Nanobody variants against a Halobacteriales plastocyanin

An arginine, set between a tyrosine and a proline in a surface loop, is the landmark of this site on plastocyanin from Halobacteriales. Two histidines and a short helix lie nearby. All structures and binding effects described here were computed, and none was measured in a laboratory.

Target sequence: MERRRFIATVGSGVAAGIAGCLDVGGDPTGENEVGMTISKFRPKEIRVEPGTTVTFINTSSHTHTVTAFENATPDSVGFWSSGDFDSQSEAVSAWQNSGGGGLSPNDEFTFTFEEAATYPYFCIPHYRPEAGTGMEGRVVVEF

Starting nanobody (VHH): EVQLVESGGGVVQPGGSLRLSCVASRINISFAVMAWYRQTPGNQRDWLATIDVDDNTYYADSVKGRFTVSRDNAKNTVYLQMNSLRPEDTALYYCRDFLFDYWGQGTLVTVSS

Predicted starting complex, target first:
């Protein structure tokens, strides 16, 4: 399995396919990377230092989003999401109207975490908290 | 504004079946995570079933094997097929657009002999 260590902007994937295991425990594709399987972020938790750029890679055949939980995001950082919406309600609305913020297979989304904190996020089309299996993850930013 | 209208409730004998419908307007359910809940007097709403954007379905233990959630995106409608009904299934049944917290008005199901 080959890996590529470079950062791509939203809407661009690497030329070579990256075949992540759908239920692999541990590191999914590389350093500071989070894979999106059919129904999960892998790893569910990634730990990085302030100033790290994290790459979220859709390694599945399904469309996903990366959407911050706004109420758990530090005010100084502000809301963050694939599709670059201004709020959680705008991101959810854009998705439900037309699939806005969607990451197609092999698409990538990047975000640079400048402030030490825990940043929980979810996938809009697969968020199912009462079922106990919702597609959620977090980035822990610490020194 | 988004509207969800439940229907198909009624009176049925124990062991019977009903199919509930939830017709949505001004929202495209093909992009929505939709859920069914029920409420008995004096209690909070209980989650029953969820269907996500990819048609994966999830059920509360109390209804697994008896209830089935499905949808018809062309009719913008979510269904709850309820089989092997029991008196404890008597409740007001609601559908919900989970992420926008939209609820319908409910449809009453009464299971009695």
């Amino acid at each position: 399995m080959e890996r590529r260590r470079f950062i791509a902007t939203v809407g661009s994937g690497v030329a070579a396919g990256i075949a992540g295991c759908l239920d692999v425990g541990g590191d999914p594709t590389g350093e500071n990377e989070v894979g999106m399987t059919i129904s999960k972020f892998r790893p569910k938790e990634i730990r990085v230092e302030p100033g790290t750029t994290v790459t979220f890679i859709n390694t599945s055949s399904h469309t996903h989003t990366v959407t911050a939980f706004e109420n758990a995001t530090p005010d100084s950082v502000g809301f963050w999401s694939s599709g670059d919406f201004d709020s959680q309600s705008e991101a959810v609305s854009a998705w439900q109207n037309s699939g806005g913020g969607g990451l197609s297979p092999n698409d990538e989304f990047t975000f640079t975490f400048e402030e030490a904190a825990t940043y929980p996020y979810f996938c809009i089309p697969h968020y199912r908290p009462e079922a106990g299996t919702g597609m959620e993850g977090r980035v822990v930013v610490e020194f | 504004e988004v509207q969800l209208v439940e229907s198909g409730g009624g009176v049925v004998q124990p062991g019977g079946s009903l199919r509930l419908s939830c017709v949505a307007s001004r929202i495209n359910i093909s992009f929505a995570v939709m859920a069914w809940y029920r409420q008995t007097p004096g209690n909070q709403r209980d989650w029953l079933a969820t269907i996500d954007v990819d048609d994966n379905t999830y059920y509360a233990d109390s209804v697994k094997g008896r209830f089935t959630v499905s949808r018809d995106n062309a009719k913008n409608t979510v269904y709850l097929q309820m089989n092997s009904l029991r008196p404890e299934d008597t409740a007001l049944y609601y559908c919900r657009d989970f992420l926008f917290d939209y609820w319908g008005q409910g449809t009453l199901v009464t299971v009695s002999s």

Numbering is sequential along each chain and follows no antibody scheme. Each variant was made from, and compared with, the best design at that point, called the parent.

Variant 1. A32L enlarged a CDR1 alanine that only grazed the target's Gln96. Once the change was made, the predicted interaction was severely undermined, and no reliable binding geometry emerged. The position may lack room for leucine.

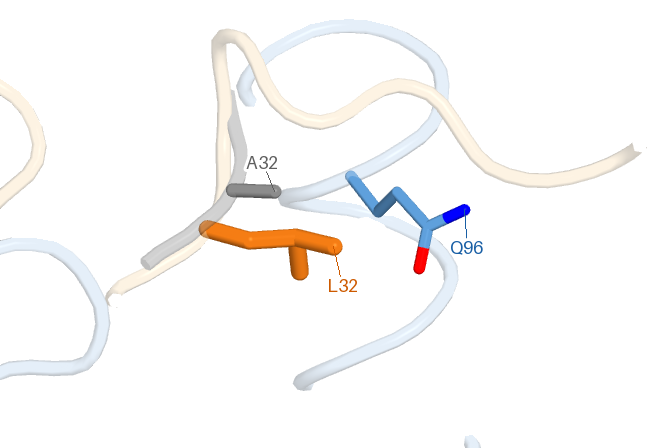
A32L is shown near Gln96, with the old side chain gray, the new one orange and target residues blue. These views use one predicted model apiece and draw its polar contacts as dashes; some don't hold up in repeat predictions, and the text doesn't count them.

Variant 2. T50W and D54L altered CDR2, where Thr50 brushed the target's Arg128 and Asp54 lay against its His62 and His126, hydrogen bonding to both. With these changes, the modelled hold on the target loosened sharply, leaving the pose uncertain. Leucine cannot make those hydrogen bonds and tryptophan adds much bulk, so either could have been responsible.

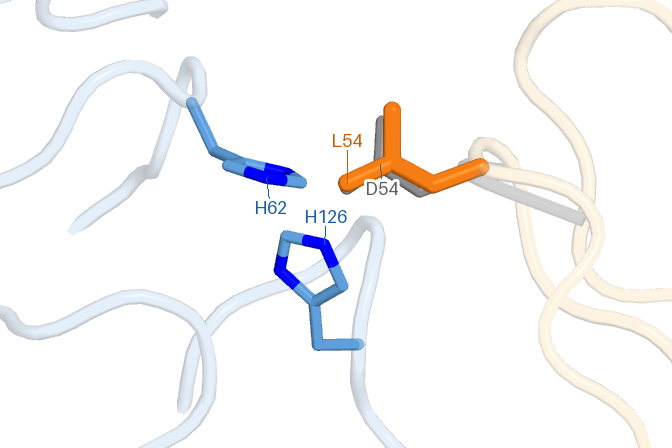
D54L is shown with the target's His62 and His126, the variant overlaid on the parent's pose.

Variant 3. R96Y and L99R altered CDR3. Arg96 had formed a salt bridge with the target's Glu130, and Leu99 had nestled against its Val92, Ile124 and Tyr127. Relative to the parent, predicted binding deteriorated greatly, with no dependable pose. Losing an ion pair and placing a charge on a hydrophobic patch were both plausible causes.

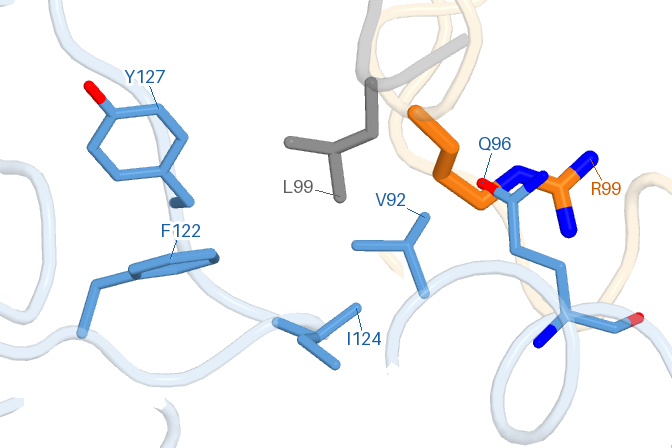
L99R is shown with the target's Val92, Phe122, Ile124 and Tyr127, the variant overlaid on the parent's pose.

Variant 4. L99N alone replaced the CDR3 leucine that rested on the target's Val92, Ile124 and Tyr127. Once asparagine was in place, the computed interaction was badly undermined, and the nanobody could not be placed with confidence. The two side chains are similar in size, which suggested that the patch needs a nonpolar partner.

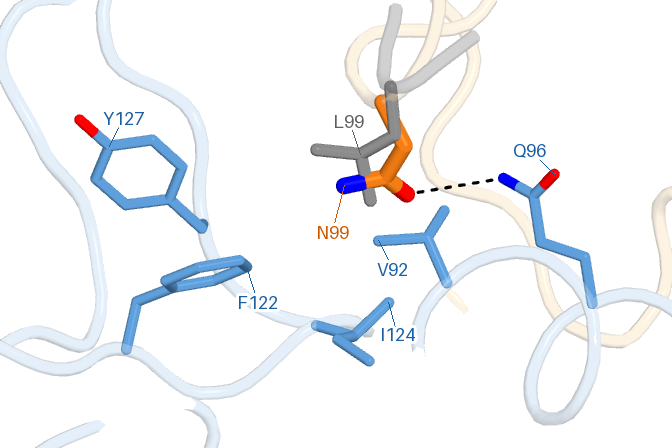
L99N is shown with the target's Val92, Phe122, Ile124 and Tyr127.

Variant 5. Y58F in CDR2 was paired with F98H in CDR3. Tyr58 had touched the target's Arg128 and Ala131, hydrogen bonding to the arginine, while Phe98 had lain against its Tyr127, Pro129 and Glu130. With this pair, the predicted hold tightened, and the variant became the parent. Phe58 kept its packing without the hydrogen bond. His98 stayed against Tyr127 and Pro129 and hydrogen bonded to Glu130, and the binder's Leu99 now also reached the target's Phe122. A polar ring may have suited the glutamate better, though neither change was tested alone.

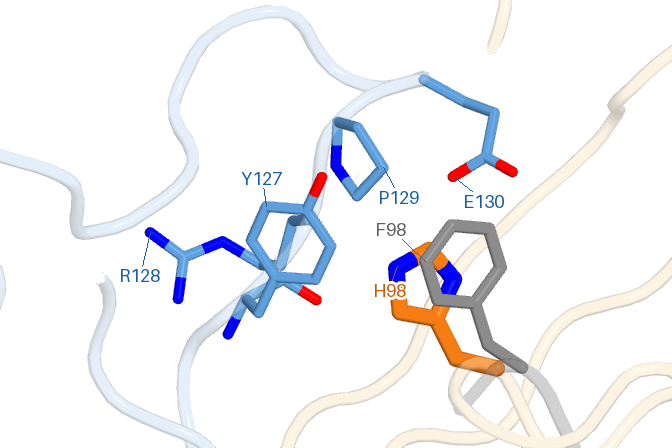
F98H is shown with the target's Tyr127, Pro129 and Glu130.

Variant 6. D54F replaced the CDR2 aspartate bonded to the target's His62 and His126, and F58Y restored the hydroxyl to the ring lying on its Arg128 and Ala131. Against the parent, modelled binding deteriorated steeply, and no trustworthy pose was found. Tyr58 had been accommodated in the starting design, making the loss of the aspartate the likelier cause.

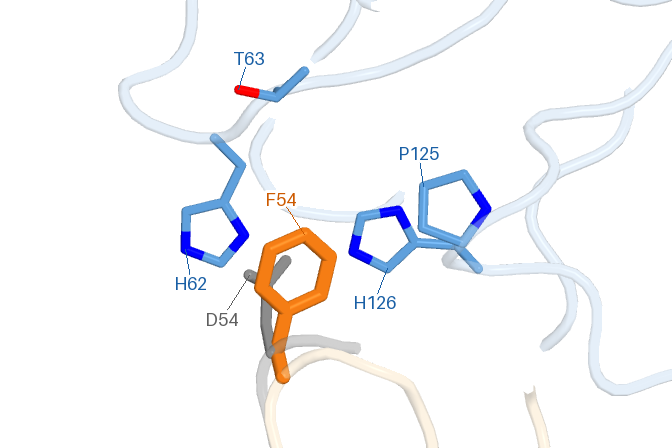
D54F is shown with the target's His62, Pro125 and His126.

Variant 7. V33Y replaced the CDR1 valine resting on the target's Pro125, and L99Y replaced the CDR3 leucine among its Val92, Phe122, Ile124 and Tyr127. Once both were made, the predicted interaction was heavily undermined, and the placement became unreliable. Either tyrosine may have been too large for a space fitted by a compact aliphatic side chain.

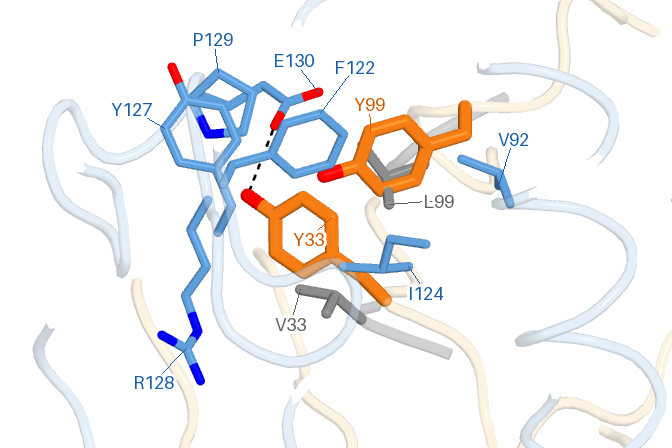
L99Y and V33Y are shown with target residues including Val92, Phe122, Ile124 and Tyr127.

Variant 8. D54W and F58H changed the CDR2 residues that met, respectively, the target's histidine pair and its Arg128 and Ala131. With these changes, the computed hold loosened drastically, and no convincing pose remained. An indole is a poor substitute for a small hydrogen-bond acceptor, although His58 could also have contributed.

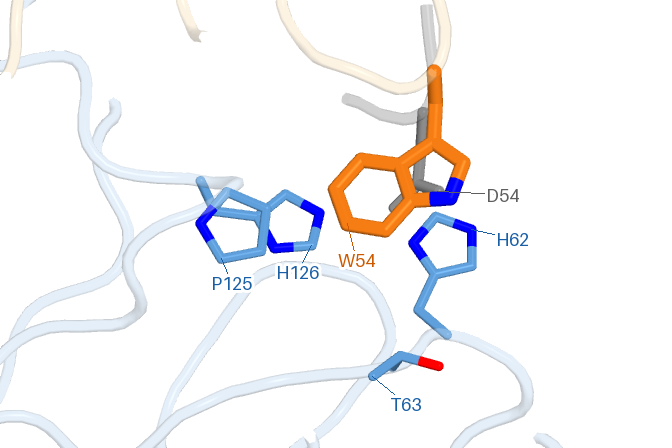
D54W is shown with the target's His62, Pro125 and His126.

Variant 9. I27A trimmed a CDR1 isoleucine that leaned on the target's Gln96. D52Q neutralized a CDR2 aspartate that touched its His126 and formed a salt bridge with Arg128. Compared with the parent, predicted binding deteriorated. Ala27 scarcely reached Gln96, and Gln52 hydrogen bonded to the backbone of His126 but left Arg128. The binder's Thr50 gained a hydrogen bond to the target's Glu130, while framework Tyr37 lost that glutamate and Trp47 lost the target's Ala131. The new bonds apparently did not offset the lost ion pair and packing, but the cost could not be assigned to one change.

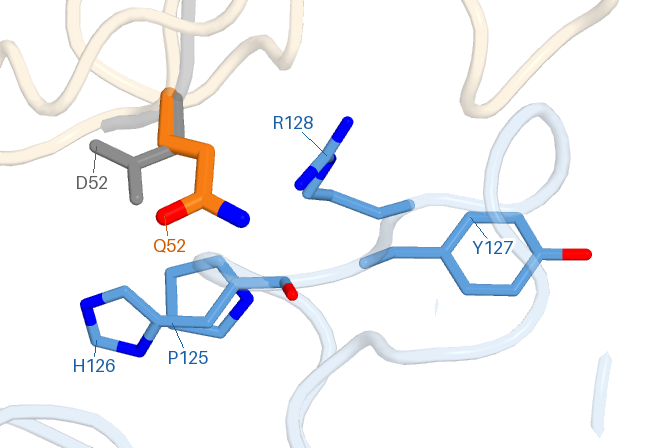
D52Q is shown with the target's His126, Tyr127 and Arg128.

Variant 10. F31L and F100M replaced aromatic rings facing the target's helix. Phe31 in CDR1 had covered the target's Trp95, Gln96, Ser98 and Gly99, and Phe100 in CDR3 had touched its Val92 and Gln96. Once the pair was introduced, the modelled interaction was strengthened, and both changes were carried forward. Leu31 kept a backbone hydrogen bond to Trp95 and all the packing except that with Gly99. Met100 retained its neighbors and added the target's Ser93, while the binder's Tyr37 lost its packing against Glu130. Flexible aliphatic chains may have fitted the helix better, though these small shifts did not clearly explain the gain.

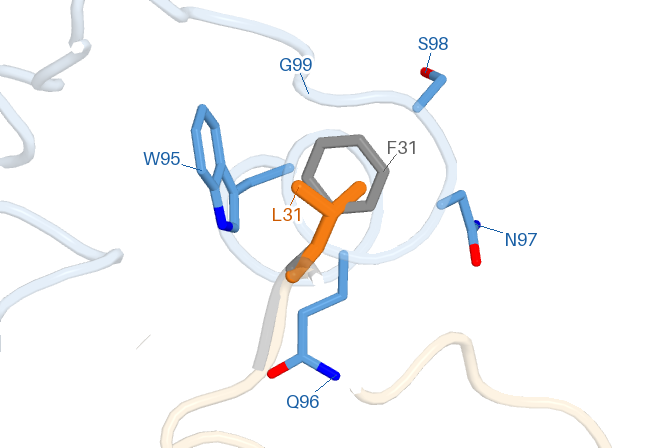
F31L is shown with the target's Trp95, Gln96, Ser98 and Gly99.

Variant 11. D97H and L99N altered CDR3, where Asp97 hydrogen bonded to the target's Gln96 and Leu99 sat against its Phe122, Ile124 and Tyr127. With both changes, the predicted hold loosened greatly, and the pose was left in doubt. L99N had done similar damage alone in an earlier parent, so little could be learned about His97.

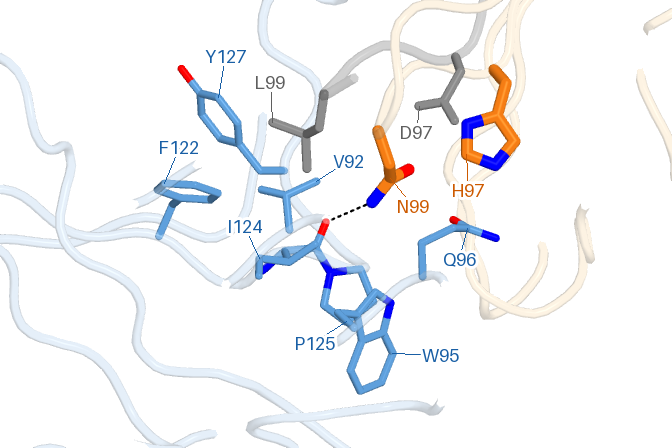
L99N and D97H are shown with the target's Gln96, Phe122, Ile124 and Tyr127.

Variant 12. D54L, this time alone, removed the CDR2 carboxylate that hydrogen bonded to the target's His62 and His126. Relative to the parent, computed binding deteriorated severely, with no credible pose. Leucine branches like aspartate but cannot accept hydrogen bonds, which pointed to the polar contacts as the essential feature.

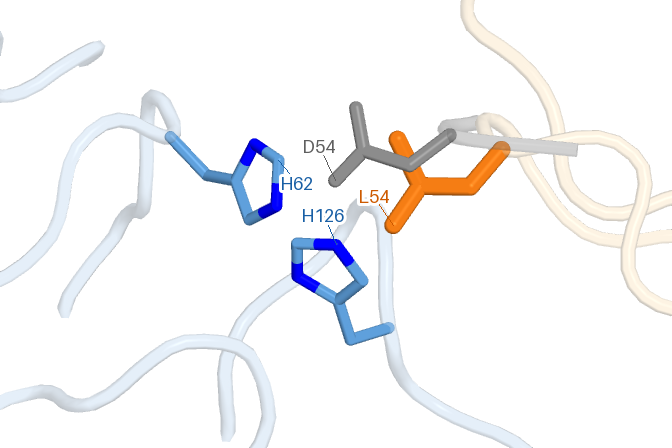
D54L is shown with the target's His62 and His126.

Variant 13. H98E replaced the CDR3 histidine that lay against the target's Tyr127 and Pro129 and hydrogen bonded to its Glu130. Once the change was made, the predicted interaction was strengthened, and the variant became the parent. Glu98 made only marginal contact with Glu130, which also lost its hydrogen bond from the binder's Tyr37 and its salt bridge with Arg96. The contacts did not explain this improvement.

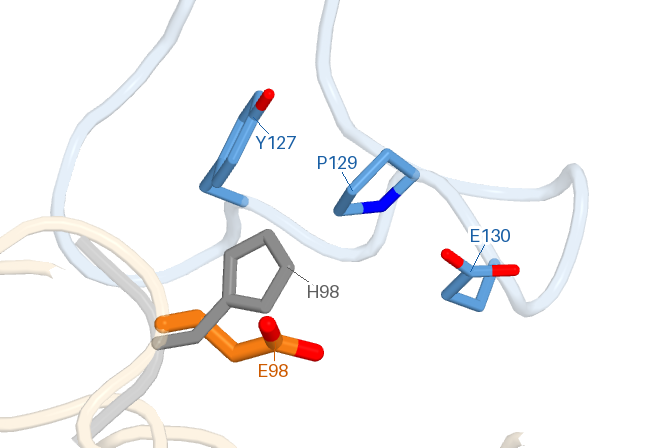
H98E is shown with the target's Tyr127, Pro129 and Glu130.

Variant 14. N28D changed a CDR1 asparagine that skimmed the target's Gln96, and D54E lengthened the CDR2 aspartate bonded to its His62 and His126. With these changes, the modelled hold loosened sharply. Asp28 still only skimmed Gln96, whereas Glu54 touched both histidines but hydrogen bonded to neither. The extra methylene probably misplaced the carboxylate, although an effect of the new charge at position 28 could not be excluded.

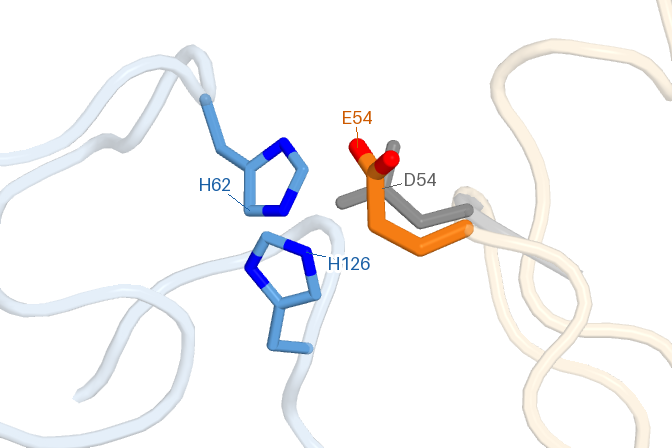
D54E is shown with the target's His62 and His126.

Variant 15. F58D replaced the CDR2 ring that rested on the target's Arg128 and Ala131. Against the parent, predicted binding improved, and the change was kept. Asp58 formed a salt bridge with Arg128, hydrogen bonded to the target's Thr133 and still touched Ala131. The binder's Thr50 and Asn56 closed in on Arg128 and Glu98 met the target's Tyr127, while Trp47 lost Ala131. A carboxylate probably complemented the arginine and threonine better than a ring could.

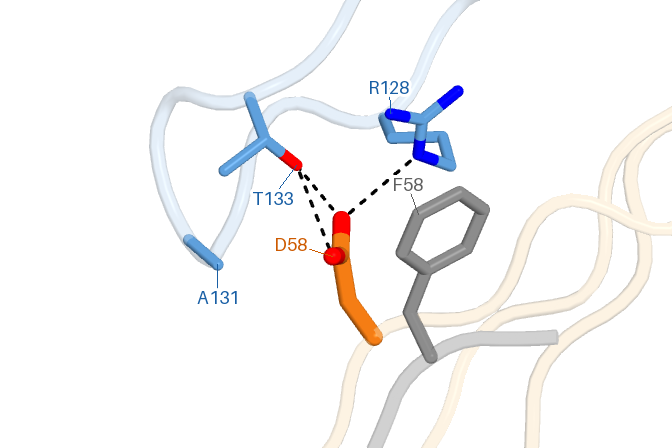
F58D is shown with the target's Arg128, Ala131 and Thr133.

Variant 15 was the best design overall, with a confidently modelled interface and far better predicted binding than the start. It differed from the starting nanobody by F31L, Y58D, F98E and F100M.

Final sequence: EVQLVESGGGVVQPGGSLRLSCVASRINISLAVMAWYRQTPGNQRDWLATIDVDDNTDYADSVKGRFTVSRDNAKNTVYLQMNSLRPEDTALYYCRDELMDYWGQGTLVTVSS

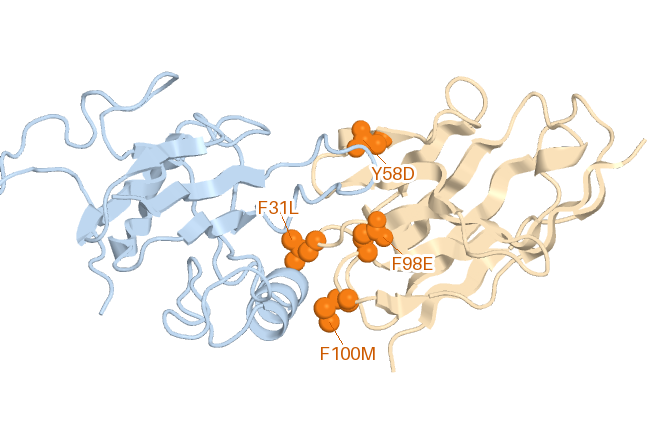
The final complex is shown with the target pale blue, the binder pale orange and the side chains that differ from the start as orange spheres.

The predictions favored an acidic CDR2, with Asp54 hydrogen bonded to the target's His62 and His126, and Asp52 and Asp58 paired with its Arg128. They also favored Leu99 on the hydrophobic patch formed by the target's Val92, Phe122, Ile124 and Tyr127. Aliphatic Leu31 and Met100 along the helix were favored as a pair. The binder's Val33 and Val53 met the target's Pro125, its Asp97 bonded to Gln96, and its Tyr37 bonded to Glu130 again in the final model. Glu98 was preferred to histidine despite ending close to the like-charged Glu130, so it offered no general rule.

The clearest changes to avoid, on these predictions, were leucine at binder positions 32 and 54 and asparagine at 99. Aromatic residues or glutamate at 54, and arginine or tyrosine at 99, were also disfavored, though each was tested only alongside another change.